The target was AGAP007650-PA, a mosquito (Culicidae) protein, and the sequence used may be just one domain of it.

Target sequence: MVLKASDEGKMMESNGFHTVGIGSSARKALLSALEDKRLVVGLASAVRSLAANPELYNFCFLAPFDDHGESGSHMQEVLLEAFCLEHDIYIIRVDSADKLSRLVQSPVVASCALVRKLPPKMLRRMSSAFRRSESILIEHCELYWDEPHKPVIKLPEK

Starting binder, a 126-residue nanobody: QVQLQESGGGLVAAGGSLRLSCAASGNLDDILAIGWYRQAPGKERELVASISIAGNPNYADSVKGRFTISRDNAKNTVYLAMASLKPEDTAVYYCAARRMRKYASGLPGGDKNYYWGQGTQVTVSS

Folding the sequences together gives this model.
């Protein structure tokens, strides 16, 4: 894949950095957000939160939906993706709602976890593993920005 | 808006060393990477080195092993340590801050993804 935006994008792609540990970085970002109470879990809750305060959020983790659900779930998924696109929120596609639900400690299967931004000063601390994990996810999303088929991240089991 | 202030350029003998500094100020929330480009007379501006928000350095092949980029987040400053300088390293060196692509659509003109410093001259004599 060739990034058209800059030489930095080409250099990052050639180093292969984004293929190593991306699932681990997603796990760390979710666990950090859970500990900090920065998560909104569930499709309906995420849509409501984005409708009210979209500027507060950085990432939307999105797992495959169980299509045994209602047509309303499809509508909410379409709305969620539209809100994320409109408001500069990265969509991070993950391979399993069951894995996602376990990581965020949801008692019911959740296909979506919305992550609130860190305060600007916290985002700039280099030594924090949680800030590094989010920075790695941002770089991942930026690497695939122009790709029509976004990669799906394989989450760790726990 | 982002402001970039370079310093540390000058004249140095071949084989010598210099350290360039780039102090960044303003709203840095949208910045993916800060790095250095150079432009020699009659040539196009080329990437030298950059360091991403995750802390990963990247180098042009022509400077690998001789140049080191680093970042001091407390000072919002990026450094380029240049060693074993050669006459072909002579150029104006520009600090550049690359915006995340999702924010770049709002920038006017032909350089939609970057904020640039004014440049600092590095001259390597034989």
């Amino acid at each position: 894949m060739v990034l058209k935006a800059s030489d930095e994008g080409k250099m990052m792609e050639s180093n292969g950095f984004h293929t190593v540990g991306i699932g681990s970085s997603a796990r760390k970002a979710l666990l950090s957000a859970l500990e900090d109470k920065r998560l909104v879990v569930g499709l309906a809750s995420a849509v409501r939160s984005l409708a009210a305060n979209p500027e507060l959020y950085n990432f939307c983790f999105l797992a495959p939906f169980d299509d045994h659900g209602e047509s309303g779930s499809h509508m909410q998924e379409v709305l969620l993706e539209a809100f994320c696109l409109e408001h500069d929120i990265y969509i991070i596609r993950v391979d399993s709602a069951d894995k996602l639900s376990r990581l965020v400690q949801s008692p019911v299967v959740a296909s979506c976890a919305l992550v609130r931004k860190l305060p600007p000063k916290m985002l700039r601390r280099m030594s924090s593993a949680f800030r590094r994990s989010e920075s790695i996810l941002i770089e991942h999303c930026e690497l695939y920005w122009d790709e029509p088929h976004k990669p799906v991240i394989k989450l760790p089991e726990k | 808006q982002v402001q970039l202030q370079e310093s540390g350029g000058g004249l140095v003998a071949a084989g010598g060393s210099l350290r360039l500094s780039c102090a960044a100020s303003g709203n840095l929330d949208d910045i993916l990477a800060i790095g250095w480009y150079r432009q020699a007379p009659g040539k196009e501006r080329e990437l030298v080195a950059s360091i991403s928000i995750a802390g990963n350095p990247n180098y042009a092949d022509s400077v690998k092993g001789r140049f080191t980029i680093s970042r001091d987040n407390a000072k919002n400053t990026v450094y380029l340590a240049m060693a074993s300088l050669k006459p072909e390293d002579t150029a104006v060196y520009y600090c550049a801050a690359r915006r995340m692509r999702k924010y770049a659509s709002g920038l006017p003109g032909g350089d939609k993804n970057y904020y640039w410093g004014q440049g600092t001259q590095v001259t390597v004599s034989s």

The site on the target was markedly acidic. It comprised helical residues Met12, Ser135, Ile136, Ile138, Glu139 and Glu142, strand residues Asn58 and Tyr90, and loop residues Glu8, Asp88, Trp145 and Asp146. All structures and outcomes here are unverified predictions from a structural model, not measurements.

Numbering ran sequentially along each chain, without an antibody scheme. Every mutation was in the binder, and each trial was compared with the working design, the best so far.

Trial 1, Leu32→Val in CDR1, seemed to diminish predicted affinity sharply. Leucine had rested against the target's Glu142, whereas the valine variant could not be docked with confidence. Valine is shorter and branches closer to the backbone, so it may have fitted poorly against the nonpolar stem of that glutamate. Leu32 stayed.

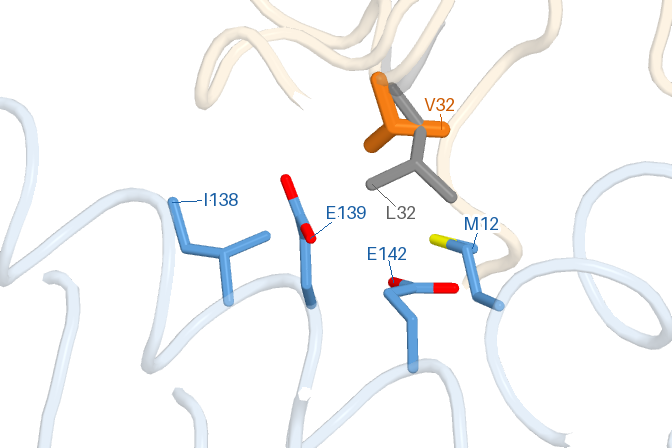
Leu32→Val laid onto the earlier pose near target Met12, Ile138, Glu139 and Glu142, with the old side chain gray, the new one orange and target residues blue. These views use one predicted model apiece and draw its polar contacts as dashes; only those that persist from model to model count as bonds in the text.

In trial 2, the engagement of the Leu28→Arg, Ser50→Leu variant with the target likely remained steady. Position 28 in CDR1 made no lasting contact with either side chain. In CDR2, Ser50 had also lacked a partner, while leucine met the target's Phe17 and Leu143 in a different pose. That hydrophobic contact came with no net predicted gain, and neither mutation was kept.

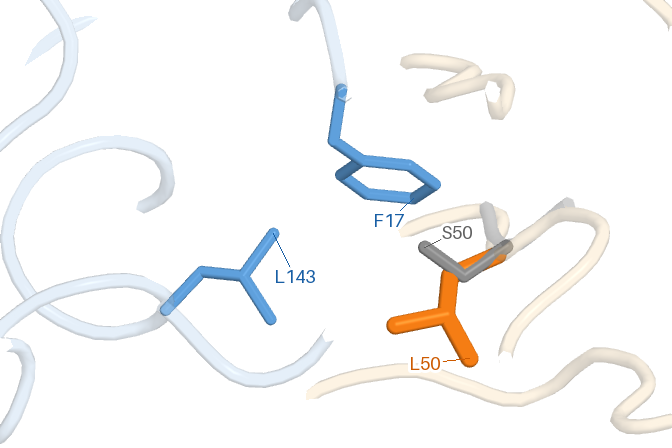
Ser50→Leu beside target Phe17 and Leu143, with the old binder laid onto the new pose.

Trial 3 examined Ile53→Arg with Tyr103→Gln, and predicted binding was diminished. Ile53 in CDR2 had packed against the target's Ser135 and Ile138, and Tyr103 in CDR3 against its Asp88. No reliable pose emerged for the variant. Trading two packing side chains for flexible polar ones plausibly loosened the fit, though their effects could not be separated. Both mutations were dropped.

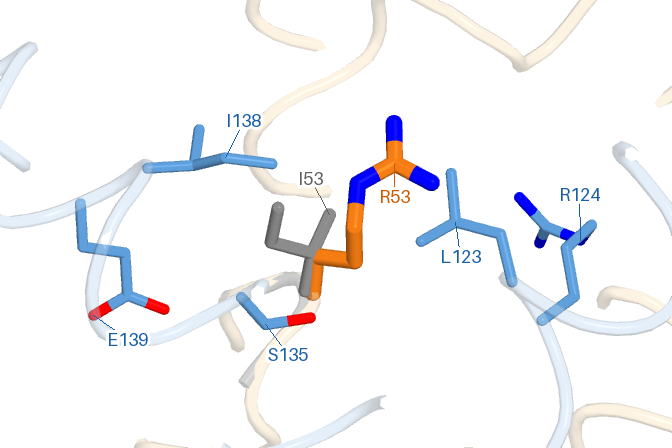
Ile53→Arg laid onto the earlier pose near target Leu123, Arg124, Ser135, Ile138 and Glu139.

In trial 4, scoring Pro57→Leu suggested better binding to the target. Neither side chain at this CDR2 position held a steady contact, and as the pose shifted, the binder's Asn58 lost its packing against target Met11. The contacts did not explain the gain, although removing proline's rigid ring may have let the loop settle differently. Leu57 entered the working design.

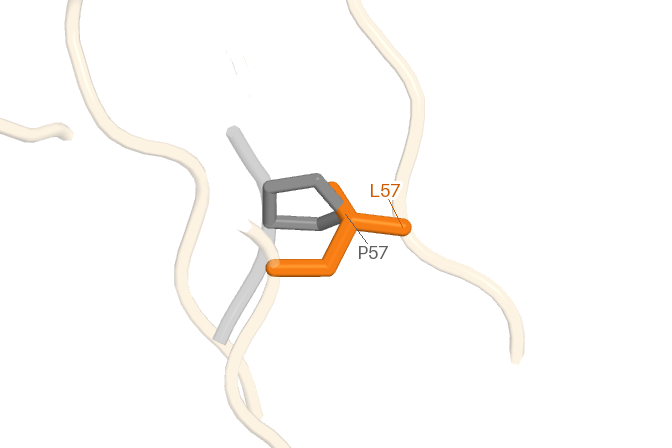
Pro57→Leu, with no target residue close enough to be drawn.

For trial 5, our calculations indicated that Ser52→Ala strongly disfavored complex formation. This CDR2 serine had hydrogen-bonded to the target's Glu139, and with alanine the model found no convincing placement. Since the mutation removed only a hydroxyl, that bond was probably an important anchor. Ser52 was retained.

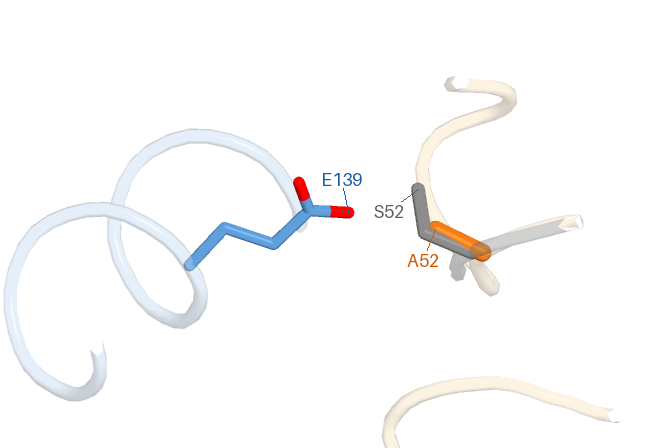
Ser52→Ala laid onto the earlier pose beside target Glu139.

Trial 6, Asp111→Glu in CDR3, was predicted to be an affinity-neutral change. The pose moved, but neither acid made steady contact with the target, so an extra methylene with the same charge apparently mattered little. The working design kept Asp111.

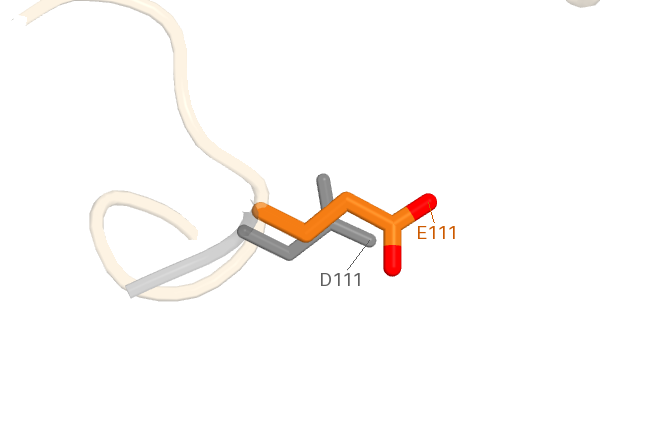
Asp111→Glu with the old binder laid onto the new pose and no target residue near enough to be drawn.

Trial 7, Asn56→Thr with Asn58→Thr in CDR2, seemed to enhance predicted affinity. The binder's Asn56 had by then come to hydrogen-bond with target Glu139, and threonine preserved that bond. Position 58 had no regular partner before or after, while the shifted pose cost Ala54 its backbone bond to Glu139. A compact hydroxyl donor may have suited the carboxylate, but the contacts showed no clear source for the gain, and neither mutation could be credited alone. Both were carried forward.

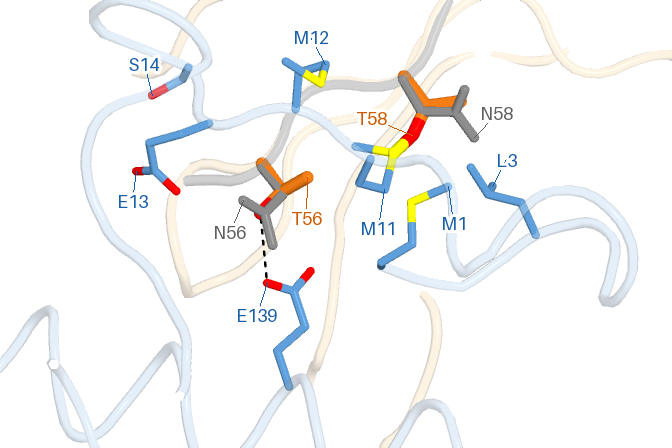
Asn56→Thr and Asn58→Thr near target residues including Met11, Met12 and Glu139, with the old binder laid onto the new pose.

In trial 8, the Lys102→His variant's engagement with the target likely faded severely. This CDR3 lysine had hydrogen-bonded to the backbone of target Asp88 and lain against Asp88, Tyr90 and Trp145. With histidine, the binder's position became uncertain. A long, positively charged chain can run along aromatic rings and still deliver its amine to a backbone oxygen, which a shorter, mostly neutral ring probably could not do. Lys102 remained.

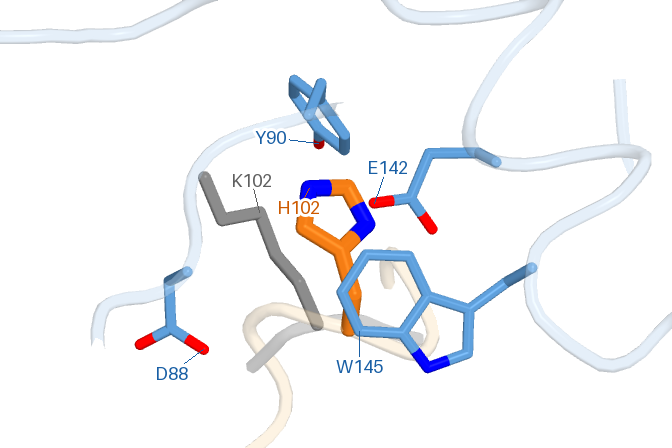
Lys102→His laid onto the earlier pose among target Asp88, Tyr90, Glu142 and Trp145.

Trial 9 examined Thr58→Lys, and predicted binding was essentially unaffected. Despite a shift in pose, lysine found no stable partner, just as threonine had found none. Positive charge apparently offered little where it did not pair with one of the target's acids. Thr58 stayed in place.

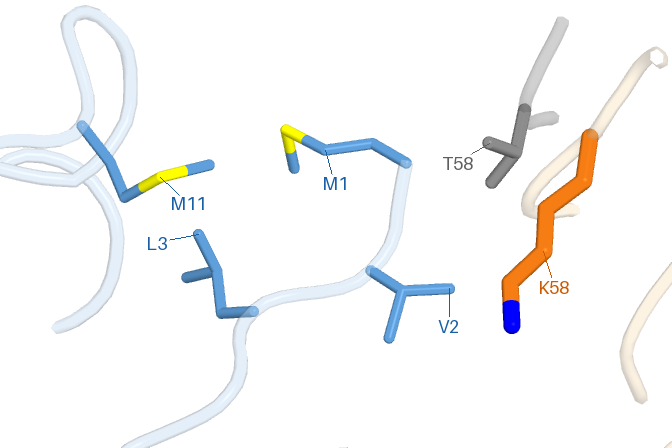
Thr58→Lys near target Met1, Val2, Leu3 and Met11.

In trial 10, scoring Arg101→Lys in CDR3 suggested much better binding. Both residues made a backbone hydrogen bond to the target's Glu142, packed against Trp145 and formed a salt bridge with Asp146. The unchanged contacts could not account for so large a difference. The pose did shift, and lysine's compact amine may have fitted between these neighbors more easily than arginine's broad guanidinium. Lys101 joined the working design.

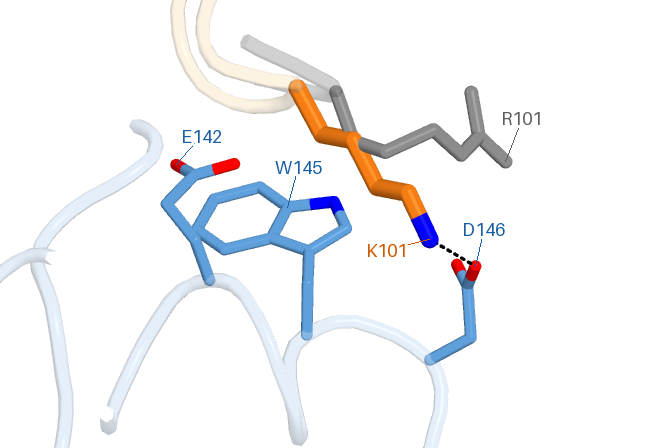
Arg101→Lys beside target Glu142, Trp145 and Asp146.

For trial 11, our calculations indicated that Asp29→Leu with Leu32→Ile disfavored complex formation. Asp29 had been free of steady contacts, and leucine only grazed the target's Ala129 and Phe130. Ile32 packed against Glu139 and Glu142 as Leu32 had, and Ala54 regained its backbone bond to Glu139 in the adjusted pose. Nothing in these contacts explained the decline. Isoleucine shares valine's early branching, which may have been awkward at position 32, but the other mutation could equally have been responsible. Neither was adopted.

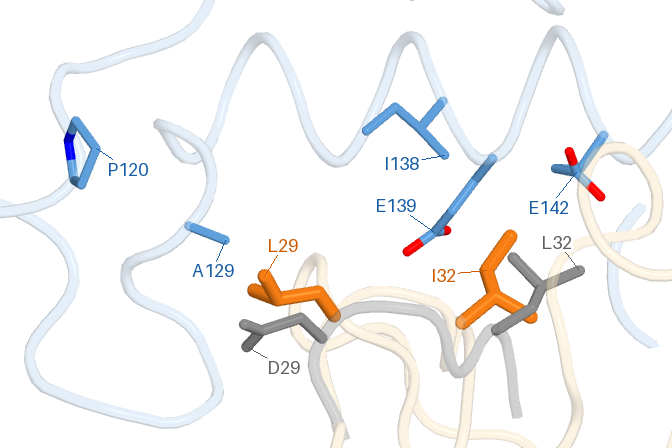
Leu32→Ile and Asp29→Leu near target Pro120, Ala129, Ile138, Glu139 and Glu142.

Trial 12, Tyr59→Lys with Met100→Leu, was predicted to be a strongly affinity-reducing change. In CDR2, Tyr59 had brushed the target's Glu8, and lysine lost even that contact. In CDR3, Met100 had spanned target Ile138 and Glu142, whereas leucine reached only Glu142 in the shifted pose. Methionine's longer, flexible chain may have been needed to cover Ile138, though the pairing left the cause open. Both mutations were set aside.

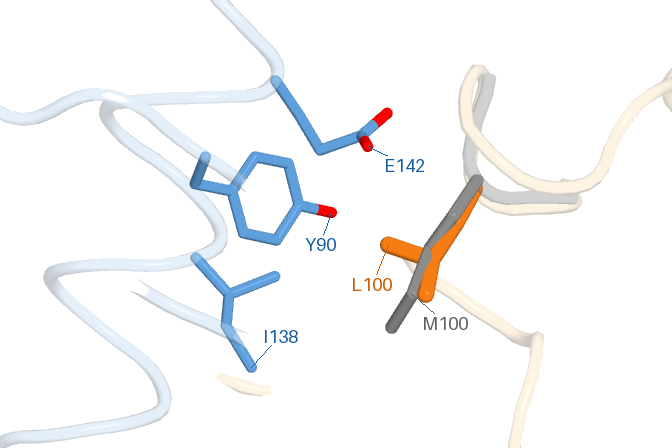
Met100→Leu near target Tyr90, Ile138 and Glu142.

Trial 13, Lys101→Arg with Asp111→Glu, seemed to diminish predicted affinity greatly. The pose moved, yet arginine kept lysine's contacts with target Glu142, Trp145 and Asp146, and position 111 still had no partner. Asp111→Glu alone had been neutral in an earlier design, while Arg101→Lys alone had brought a large gain, so the return to arginine was the likelier cause. The working design was unchanged.

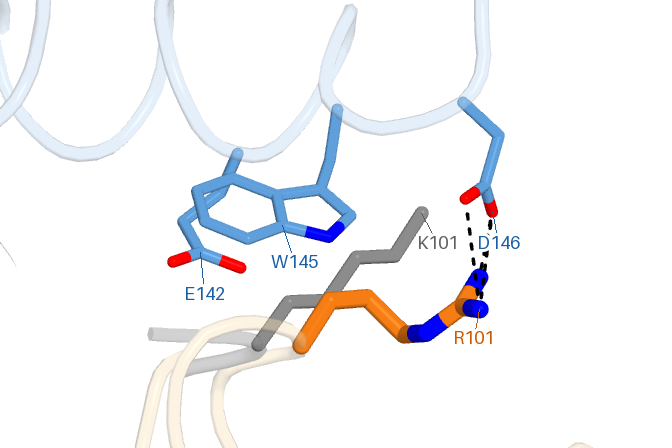
Lys101→Arg beside target Glu142, Trp145 and Asp146.

In trial 14, the Thr58→Ile variant's engagement with the target likely faded. Threonine had by then come into slight contact with target Glu8, whereas isoleucine packed against Met11 and Met12. As the pose shifted, the binder's Arg45, Leu47 and Thr56 also picked up target Met1, Met11 and Phe17, respectively. The added packing did not explain the loss, unless it drew the binder into a less favorable orientation. Thr58 was kept.

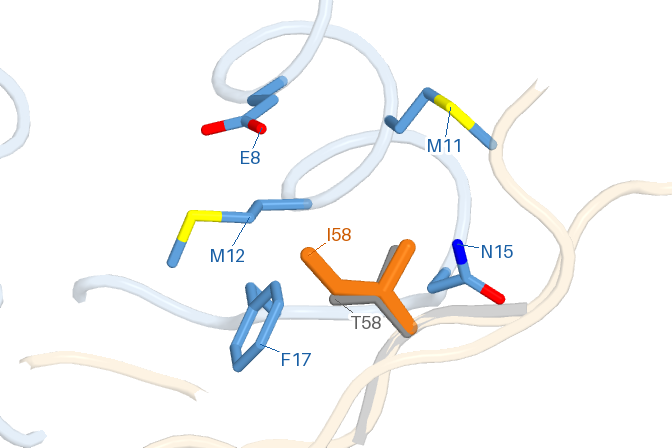
Thr58→Ile near target Glu8, Met11, Met12, Asn15 and Phe17, with the old binder laid onto the new pose.

Trial 15 examined Ala54→Leu in CDR2, and predicted binding was heavily diminished. Alanine had nestled against the target's Ser135, Ile136 and Glu139, while the leucine variant yielded no trustworthy complex. A spot where a single methyl already met three helical residues probably had no room for three more carbons. Ala54 stayed.

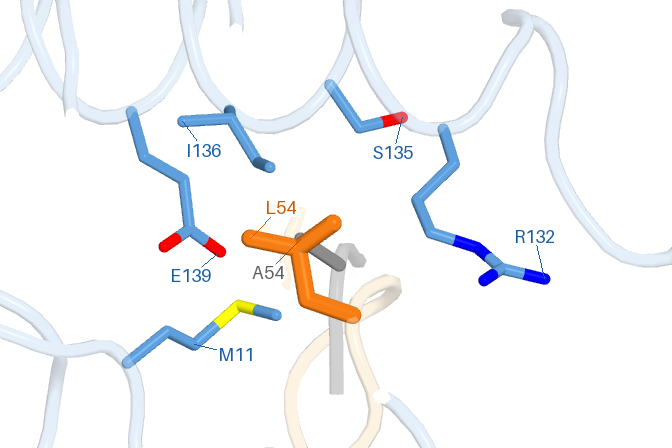
Ala54→Leu near target Met11, Arg132, Ser135, Ile136 and Glu139.

In trial 16, scoring Leu57→Arg suggested poorer binding. Leucine had by this stage been skimming the target's Glu8, and arginine skimmed Asn15 instead, forming no salt bridge. In the altered pose, the binder's Leu47 packed against target Met11, Ser50 hydrogen-bonded to Glu8, and the Ala54 backbone bonded to Glu139. These additions left the decline unexplained. As with proline, position 57 may have acted through loop shape or orientation. Leu57 was retained.

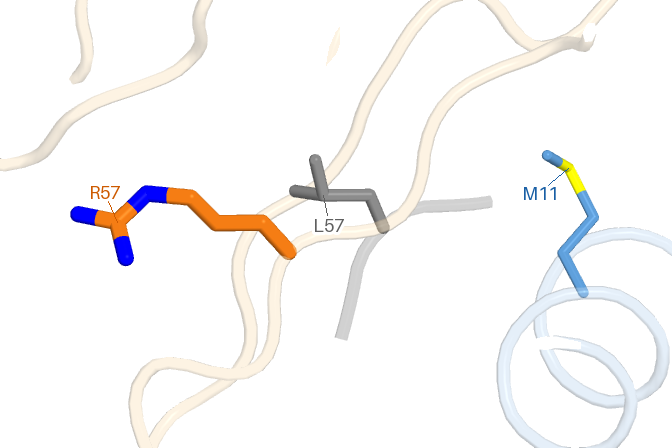
Leu57→Arg near target Met11.

For trial 17, our calculations indicated that Ser52→Arg with Ile53→Thr strongly disfavored complex formation. Ser52 had bonded to target Glu139 and Ile53 had covered Ser135 and Ile138, but the variant could not be placed reliably. Arginine complements glutamate in charge, yet it may have been too long for a spot that suited a short hydroxyl, and threonine offered less nonpolar surface than isoleucine. Either could have caused the loss, and neither was kept.

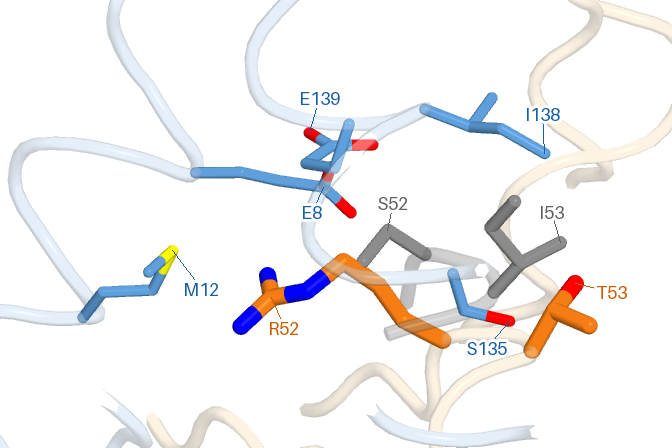
Ser52→Arg and Ile53→Thr near target Glu8, Met12, Ser135, Ile138 and Glu139.

The best design overall carried Asn56→Thr, Pro57→Leu, Asn58→Thr and Arg101→Lys. It was predicted to bind far better than the starting nanobody, with a confidently modelled interface.

Final sequence: QVQLQESGGGLVAAGGSLRLSCAASGNLDDILAIGWYRQAPGKERELVASISIAGTLTYADSVKGRFTISRDNAKNTVYLAMASLKPEDTAVYYCAARRMKKYASGLPGGDKNYYWGQGTQVTVSS

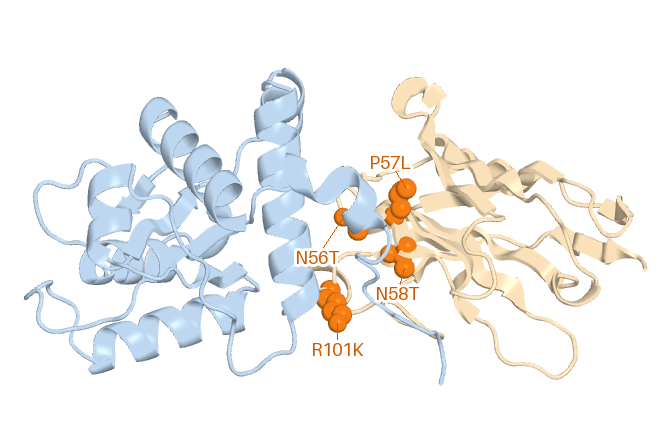
The whole final complex, with the target pale blue, the binder pale orange and side chains that differ from the start as orange spheres.

Taken together, the predictions favored a close fit along the target's helix from Ser135 to Glu142. In CDR2, that meant short hydroxyl donors, Ser52 and Thr56, for target Glu139, a hydrophobic Ile53 over Ser135 and Ile138, and a small Ala54 against Ser135, Ile136 and Glu139. The binder's Leu32 covered target Glu139 and Glu142, and its Met100 spanned Ile138 and Glu142, although the evidence for positions 53, 56 and 100 came only from paired mutations.

In CDR3, the predictions favored two lysines, both bonding through their backbones to target Glu142. Lys101 lay against Trp145 and paired with Asp146, while Lys102 packed against Asp88, Tyr90 and Trp145. At the edge of the interface, the model preferred leucine at binder position 57 and threonine or lysine over isoleucine at 58.

The changes to avoid, by these predictions, were shortening Leu32, removing the Ser52 hydroxyl, enlarging Ala54, and putting arginine at 101 or histidine at 102. Acidic as the site was, no trial that added positive charge improved predicted binding, and extra peripheral packing was no dependable substitute for the fit of the central side chains.